The target is a LIM zinc-binding domain-containing protein from Tylenchina.

Target sequence: MNFSSGPRRKICYLCKQPIDVMAPKVEIQRQTVHKECFRCCICDEHLLPGYCAMDDGLCQIDFLFNHFGPLWFCHKHMMLGSGEKLEMLKQKMRNAGVNIA

Starting minibinder sequence: NRRKRELEREFRRLDRVARRLNREINRYARPDDREARDFRDRFRNFRRMKDFFLRIDPRDFDDRKYEFYRAILRIFRESIRKIEEFLRRLKRQ

Structure prediction before any mutation:
């Protein structure tokens, strides 16, 4: 039960939902996210700051950013070329029933 | 730090191998071959990881960093094997 009238809860940058004051959270690139939300876009493996990478180029592709938000990758997938990542993410979206134009 | 120096040697070795393979790609592959483009991108990512790795103070190089960069090297070795096989196929033509 939350009785606090203190500071407003931070908003998870990935899921856009409030982060409970007691919930595990991660700070990355000056954004706050649920620890549980911080996962590889391709394989959903949990990520740790300093042991993952974002792909800035892919973040410029609207349909990817709108669906995944910031595109973070685990150690395995971060080493792939951006074209390889793009095709894997498109396939993941198709597998989830998302129509890609 | 003995473990950091171990990985440093491997980063430098794979960088030399990849540069040689990149020259072979330029000789035998079309500029737009998907395999060639993917390797160039993976190699660029590898070099960025090498740069981050080399800047780590040896006093701050712990077991977690060791395992992380060891995995990066293993992943890139597989990329090298993949592009070597691609080049072998091209040379048979």
């Amino acid at each position: 039960m939350n009785f606090s009238s203190g500071p407003r809860r931070k908003i998870c940058y990935l899921c856009k939902q409030p982060i409970d004051v007691m919930a595990p959270k991660v700070e990355i690139q000056r954004q706050t996210v649920h620890k549980e939300c911080f996962r590889c876009c391709i394989c959903d493996e949990h990520l740790l700051p300093g042991y993952c990478a974002m792909d800035d180029g892919l973040c410029q592709i609207d349909f990817l950013f709108n669906h995944f938000g910031p595109l973070w990758f685990c150690h395995k997938h971060m080493m792939l070329g951006s074209g390889e990542k793009l095709e894997m993410l498109k396939q993941k979206m198709r597998n989830a029933g998302v129509n890609i134009a | 730090n003995r473990r950091k120096r171990e990985l440093e040697r491997e980063f430098r070795r794979l960088d030399r191998v990849a540069r040689r393979l990149n020259r072979e790609i330029n000789r035998y592959a079309r500029p737009d071959d998907r395999e060639a483009r993917d390797f160039r991108d993976r190699f660029r990512n590898f070099r960025r990881m090498k740069d981050f790795f080399l800047r780590i103070d040896p006093r701050d190089f712990d077991d977690r960093k060791y395992e992380f960069y060891r995995a990066i090297l293993r992943i890139f070795r597989e990329s090298i094997r993949k592009i070597e096989e691609f080049l072998r196929r091209l040379k048979r033509q």

All structures and binding outcomes here are computer predictions, not laboratory measurements.

## Mutant 1: A71->L

Does A71->L bring about stronger binding than that of the starting design? No, predicted binding weakens.

In the binder's third helix, A71 only grazes the target's H75. The larger leucine rests against that histidine, so the contacts do not explain the decline. A fuller contact does not guarantee a better design, and the starting sequence remains the current lead.

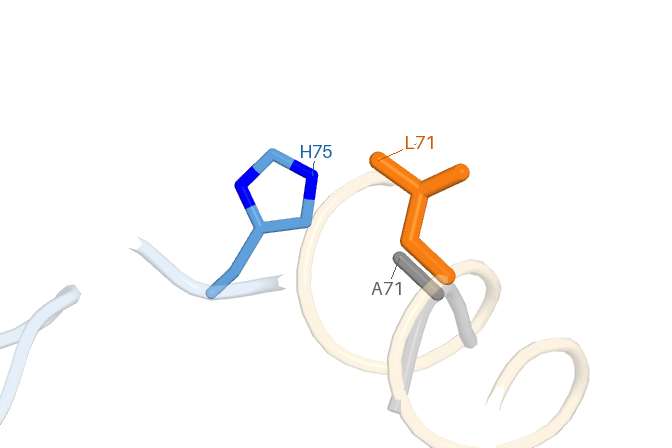
A71->L beside target H75, with the old side chain in gray, the new one in orange and the target in blue. Here and below, any dashes link polar atoms that lie close in one sampled model; the discussion ignores those that don't recur across predictions.

## Mutant 2: A71->R

Is A71->R a neutral change as far as binding goes? No, it is predicted to be detrimental.

Arginine also reaches target H75, this time with a long, positively charged side chain. Two chemically different replacements thus fall short of alanine in this design, for no evident reason. A71 stays.

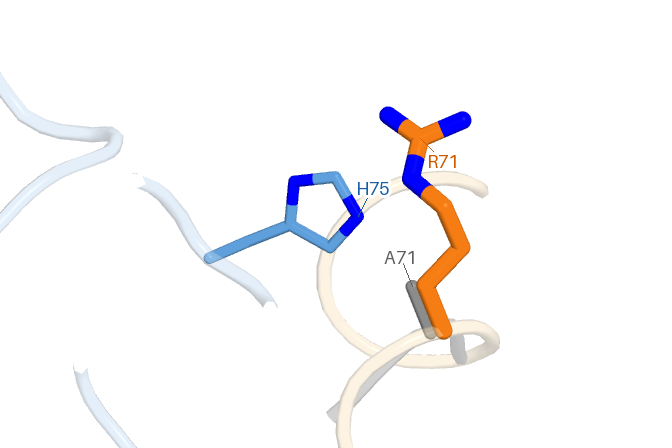
A71->R next to target H75.

## Mutant 3: R42->Y

Does R42->Y affect how the binder binds the target? It seems to: modelled binding weakens sharply.

R42, in the binder's second helix, lies against target L80 and forms a salt bridge with target E84. With tyrosine, the binder cannot be placed reliably. A neutral ring cannot replace the charge pairing, which is a likely cause. The current lead keeps R42.

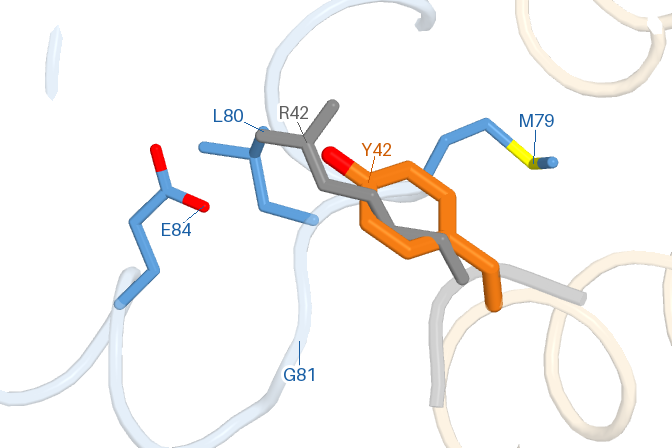
R42->Y with target M79, L80, G81 and E84.

## Mutant 4: R64->M

What is the expected effect of R64->M on binding? It is expected to enhance binding.

R64, in the binder's third helix, leans on target Y51. Methionine keeps that contact and also reaches target L48. Its flexible, nonpolar chain may fit these hydrophobic neighbours better in this design. The mutant becomes the current lead.

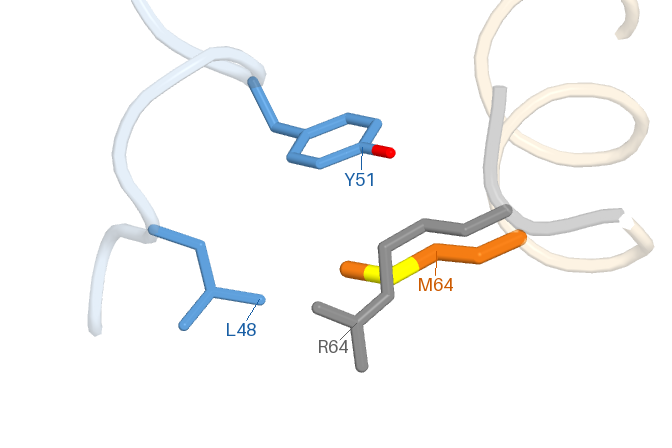
R64->M beside target L48 and Y51.

## Mutant 5: M49->Q

Does M49->Q reduce the binder's affinity for the target? No, it raises the predicted affinity.

At this second-helix position, methionine and glutamine both touch target M78. Glutamine offers similar reach with a polar tip. Elsewhere, binder N45 loses a hydrogen bond to the backbone of target M79, so the contacts leave the gain unexplained. Q49 joins M64 in the current lead.

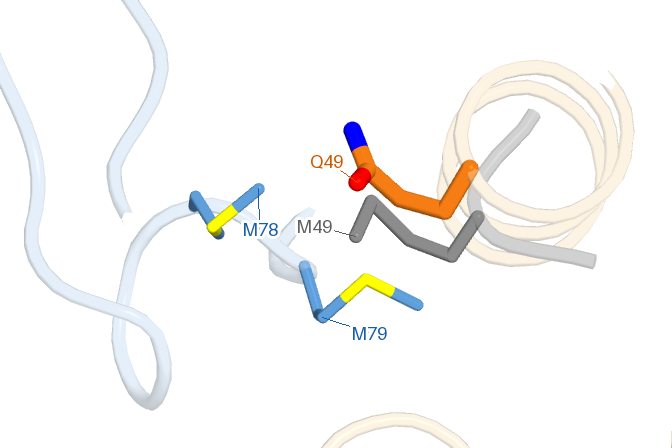
M49->Q near target M78 and M79.

## Mutant 6: N45->L

Does the binder bind the target better with N45->L? No, it is predicted to bind far worse.

N45, in the binder's second helix, touches target M79 and hydrogen-bonds to the backbone of target L80. Leucine touches both residues, but its side chain cannot form that bond, and binder F46 also loses contact with target M79. The site appears to need asparagine's polar amide more than a nonpolar group of similar size. N45 is retained.

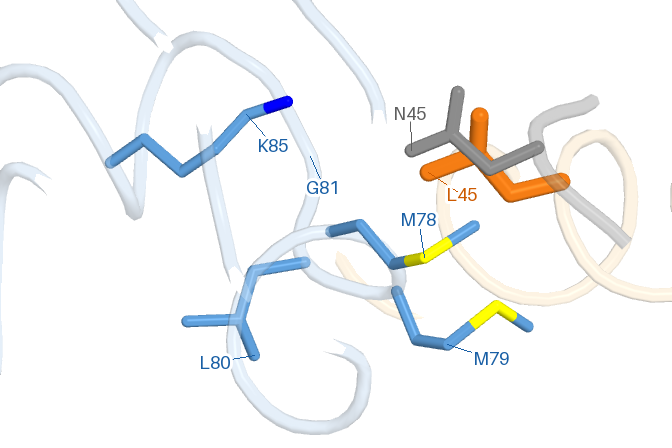
N45->L among target M78, M79, L80, G81 and K85.

## Mutant 7: Q49->E

Does Q49->E bring about stronger binding than that of the current lead? No, computed binding weakens greatly.

Binder Q49 sits against target M78. Glutamate has nearly the same shape but carries a negative charge, and this mutant yields no trustworthy bound arrangement. Without new contacts to inspect, the cause is uncertain. The mutation is dropped.

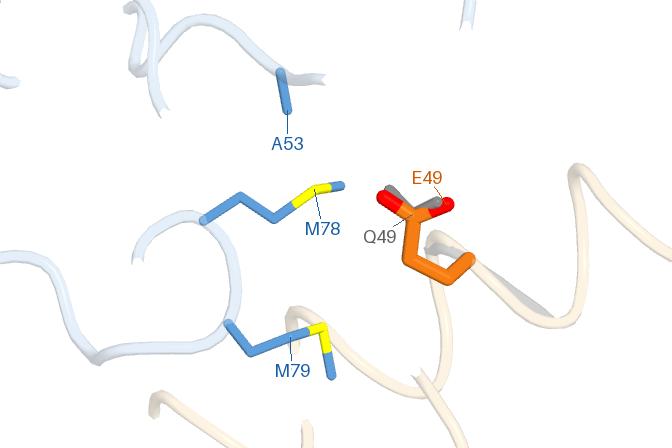
Q49->E laid onto the earlier design's pose, with target A53, M78 and M79.

## Mutant 8: M64->Y

Is M64->Y neutral for binding? No, the prediction is that it does harm.

Tyrosine meets the same target residues as methionine, L48 and Y51. Its rigid, bulky ring may settle against them less comfortably than a flexible chain, although the contacts alone do not show this. The current lead keeps M64.

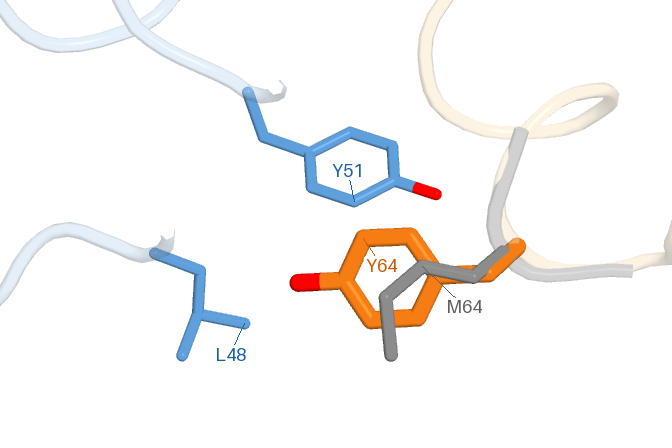
M64->Y alongside target L48 and Y51.

## Mutant 9: F39->L and A71->L

Do F39->L and A71->L together affect how the binder binds? They seem to: predicted binding improves.

Binder position 39, in the second helix, has no consistent target contact as either phenylalanine or leucine. Binder L71 turns a glancing touch on target H75 into a fuller one. Meanwhile, binder D38 gains contacts with target G81 and G83, including a hydrogen bond to the G83 backbone.

F39->L may help its neighbour D38 settle, but it is not tested alone. A71->L by itself hurt the starting design, which also differs at positions 49 and 64, so neither mutation can take sole credit. Both enter the current lead.

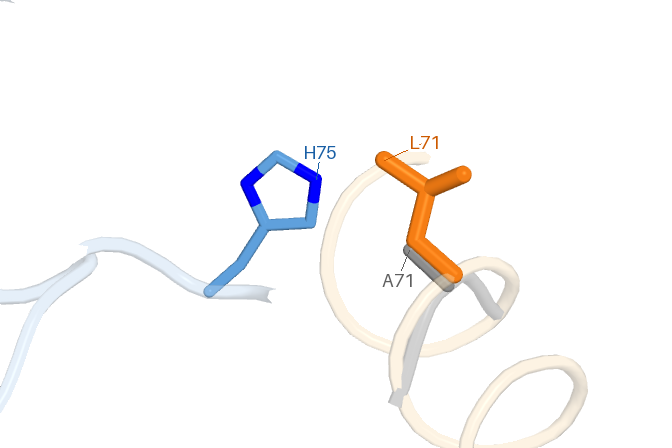
A71->L, one of the paired mutations, beside target H75.

## Mutant 10: Q49->E

What effect is Q49->E expected to have on binding in the new current lead? It is expected to have essentially none.

Glutamate now keeps glutamine's contact with target M78, although binder F76 loses touch with target M79. The same mutation was very damaging before L39 and L71 arrived, so its effect evidently depends on the rest of the binder. With no gain, Q49 stays.

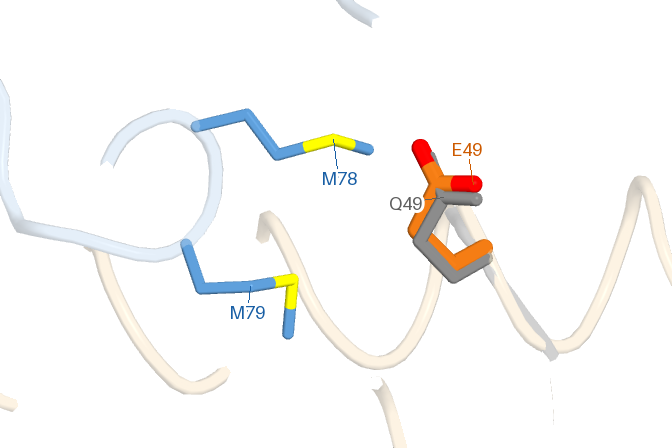
Q49->E with target M78 and M79.

## Mutant 11: M64->L

Does M64->L reduce the binder's affinity? No, it leaves the predicted affinity about as it is.

In the current lead, binder M64 contacts target Y51 but no longer target L48. Leucine likewise rests on Y51, suggesting that either nonpolar chain serves against this ring. M64 is kept.

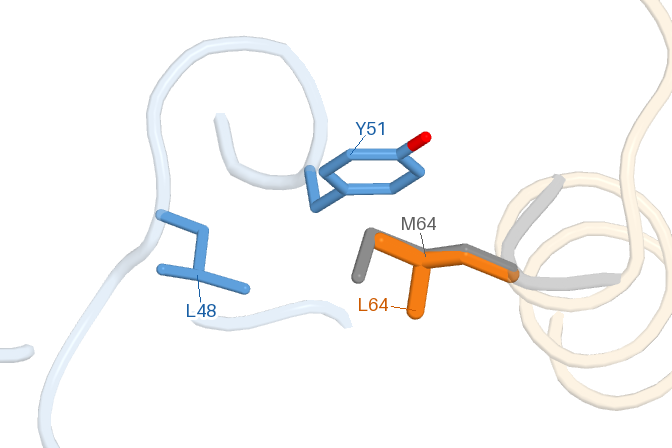
M64->L near target L48 and Y51.

## Mutant 12: D38->Y

Does the binder bind better with D38->Y? No, modelled binding is much worse.

D38, in the binder's second helix, nestles against target G81, G83 and E84 and hydrogen-bonds to the backbone of the last two. The tyrosine mutant has no dependable placement on the target.

These target residues lie around the start of a helix, where exposed backbone NH groups commonly welcome a small, negatively charged acceptor. That benefit seems to outweigh the nearby like charge of target E84, and a bulky ring probably cannot reproduce it. D38 stays.

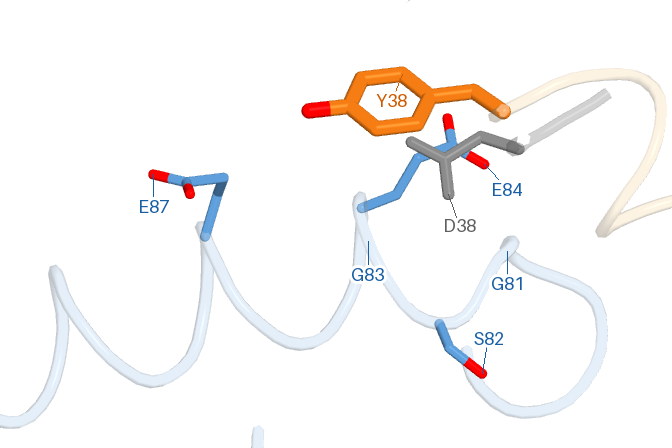
D38->Y with target G81, S82, G83, E84 and E87.

## Mutant 13: D41->N and R42->E

Do D41->N and R42->E bring about stronger binding than that of the current lead? No, predicted binding falls steeply.

In the second helix, binder D41 touches target G81 and hydrogen-bonds to the backbone of target S82, while binder R42 meets target L80 and pairs with target E84. The double mutant cannot be positioned with confidence.

Reversing the charge at position 42 plausibly turns attraction into repulsion, consistent with the cost of losing arginine in R42->Y. The share due to D41->N is unknown. Neither mutation is carried forward.

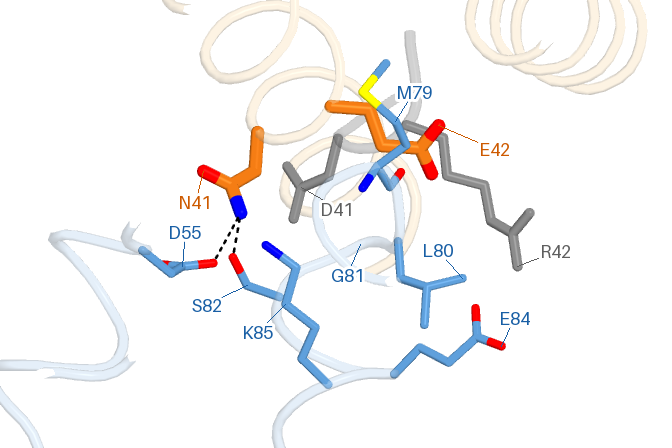
D41->N and R42->E with target D55, M79, L80, G81, S82, E84 and K85.

## Mutant 14: L71->M

Is L71->M a neutral change as far as binding goes? Yes, it is predicted to be neutral.

Leucine and methionine both lie against target H75. They are similar in volume and both nonpolar, which may be why they are interchangeable here. The current lead retains L71.

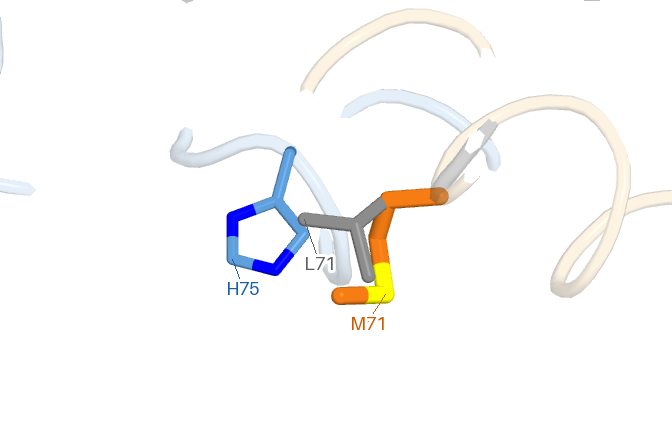
L71->M next to target H75.

## Mutant 15: I75->S

Does I75->S affect how the binder binds the target? It doesn't appear to, according to the prediction.

I75, in the binder's third helix, touches target H75 and M79. The small, polar serine keeps only the M79 contact, but binder I72 picks up contacts with target H75 and M78. That adjustment may make up for the lost bulk. I75 remains in the current lead.

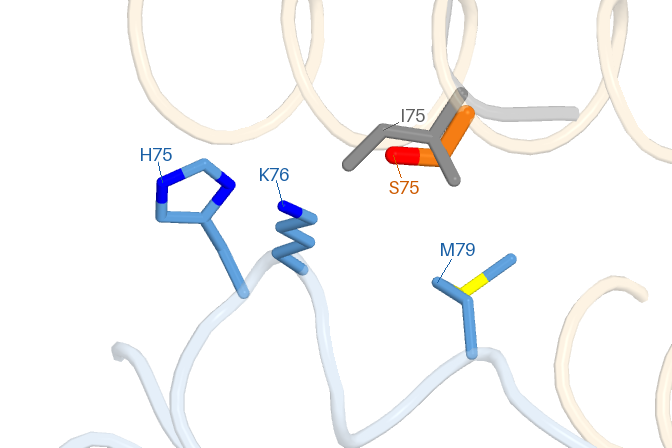
Binder mutation I75->S with target H75, K76 and M79.

## Mutant 16: M64->R

What is the expected effect of M64->R on binding? It is expected to make little difference.

This restores the starting residue. Arginine now touches target L48 as well as Y51, and binder I75 gains a contact with target K76. Arginine's long hydrocarbon stem may stand in for methionine here, so the earlier advantage of R64->M appears to depend on the surrounding design. M64 stays.

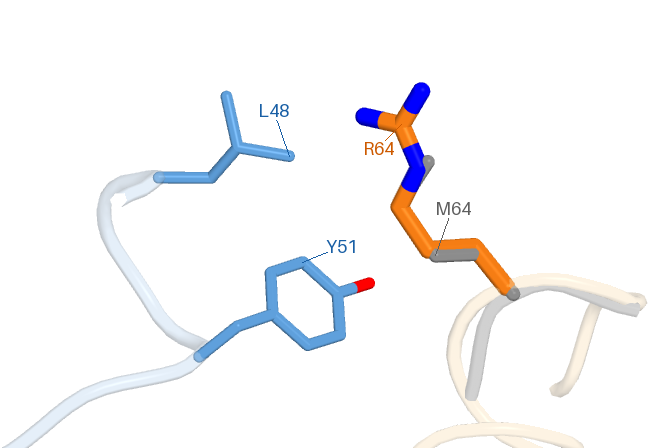
M64->R beside target L48 and Y51.

## Mutant 17: F68->S

Does F68->S reduce the binder's affinity for the target? Yes, it reduces the computed affinity.

F68, in the binder's third helix, spans target Y51, H75 and M78, whereas serine reaches only Y51. Binder L71 and I75 also lose contact with target H75. New contacts, from binder I72 to target H75 and binder I75 to target K76, apparently do not compensate. The large ring probably holds this patch together, and it is retained.

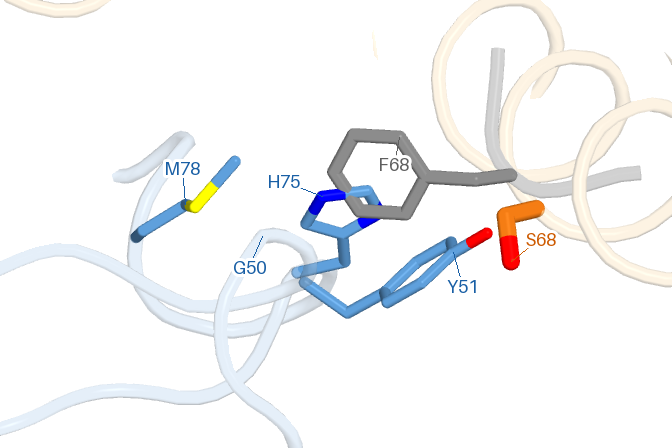
F68->S among target G50, Y51, H75 and M78.

## Mutant 18: D38->L

Does the binder bind the target better with D38->L? No, it is predicted to bind far worse.

No reliable complex emerges. Leucine is closer to aspartate in size than tyrosine is, but its side chain cannot hydrogen-bond to the backbone of target G83 and E84. Both replacements remove the like charge near E84 and both fare badly, which points to those backbone bonds as the more important feature. D38 is kept.

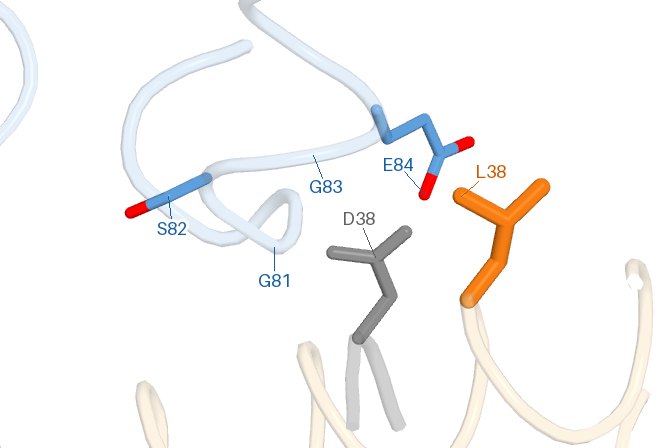
D38->L with target G81, S82, G83 and E84.

## What this target wants

The best design is mutant 9, which carries F39->L, M49->Q, R64->M and A71->L. It is predicted to bind far better than the starting design, and its interface is modelled with confidence.

Final sequence: NRRKRELEREFRRLDRVARRLNREINRYARPDDREARDLRDRFRNFRRQKDFFLRIDPRDFDDMKYEFYRLILRIFRESIRKIEEFLRRLKRQ

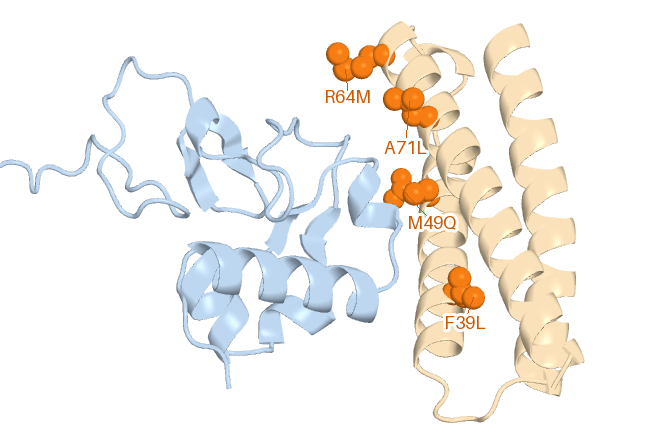
The final complex, with the target in pale blue, the binder in pale orange and the side chains that differ from the start as orange spheres.

On the binder's second helix, the predictions favor specific polar side chains facing the target stretch from M78 to E84. Binder D38 hydrogen-bonds to the target backbone at G83 and E84, binder N45 does so at M78 and L80, and binder R42 supplies a positive partner for target E84. Binder D41 adds a bond to the backbone of target S82, though its importance is not tested alone.

On the third helix, they favor a large ring at position 68 over a small polar residue, to cover target Y51, H75 and M78. Binder F46, I72, I75 and F76 give target M79 nonpolar surroundings, although position 75 tolerates serine. In the final design, position 64 accepts methionine, leucine or arginine, and position 71 leucine or methionine. Glutamine is the safer choice at 49, and L39 is supported only in combination with L71.

The predictions argue against nonpolar or aromatic replacements at binder positions 38, 42 and 45, tyrosine at 64, shrinking F68 and, probably, a negative charge at 42. They also favor rechecking mutations whenever the design changes, since the effects at 49, 64 and 71 vary with the rest of the sequence.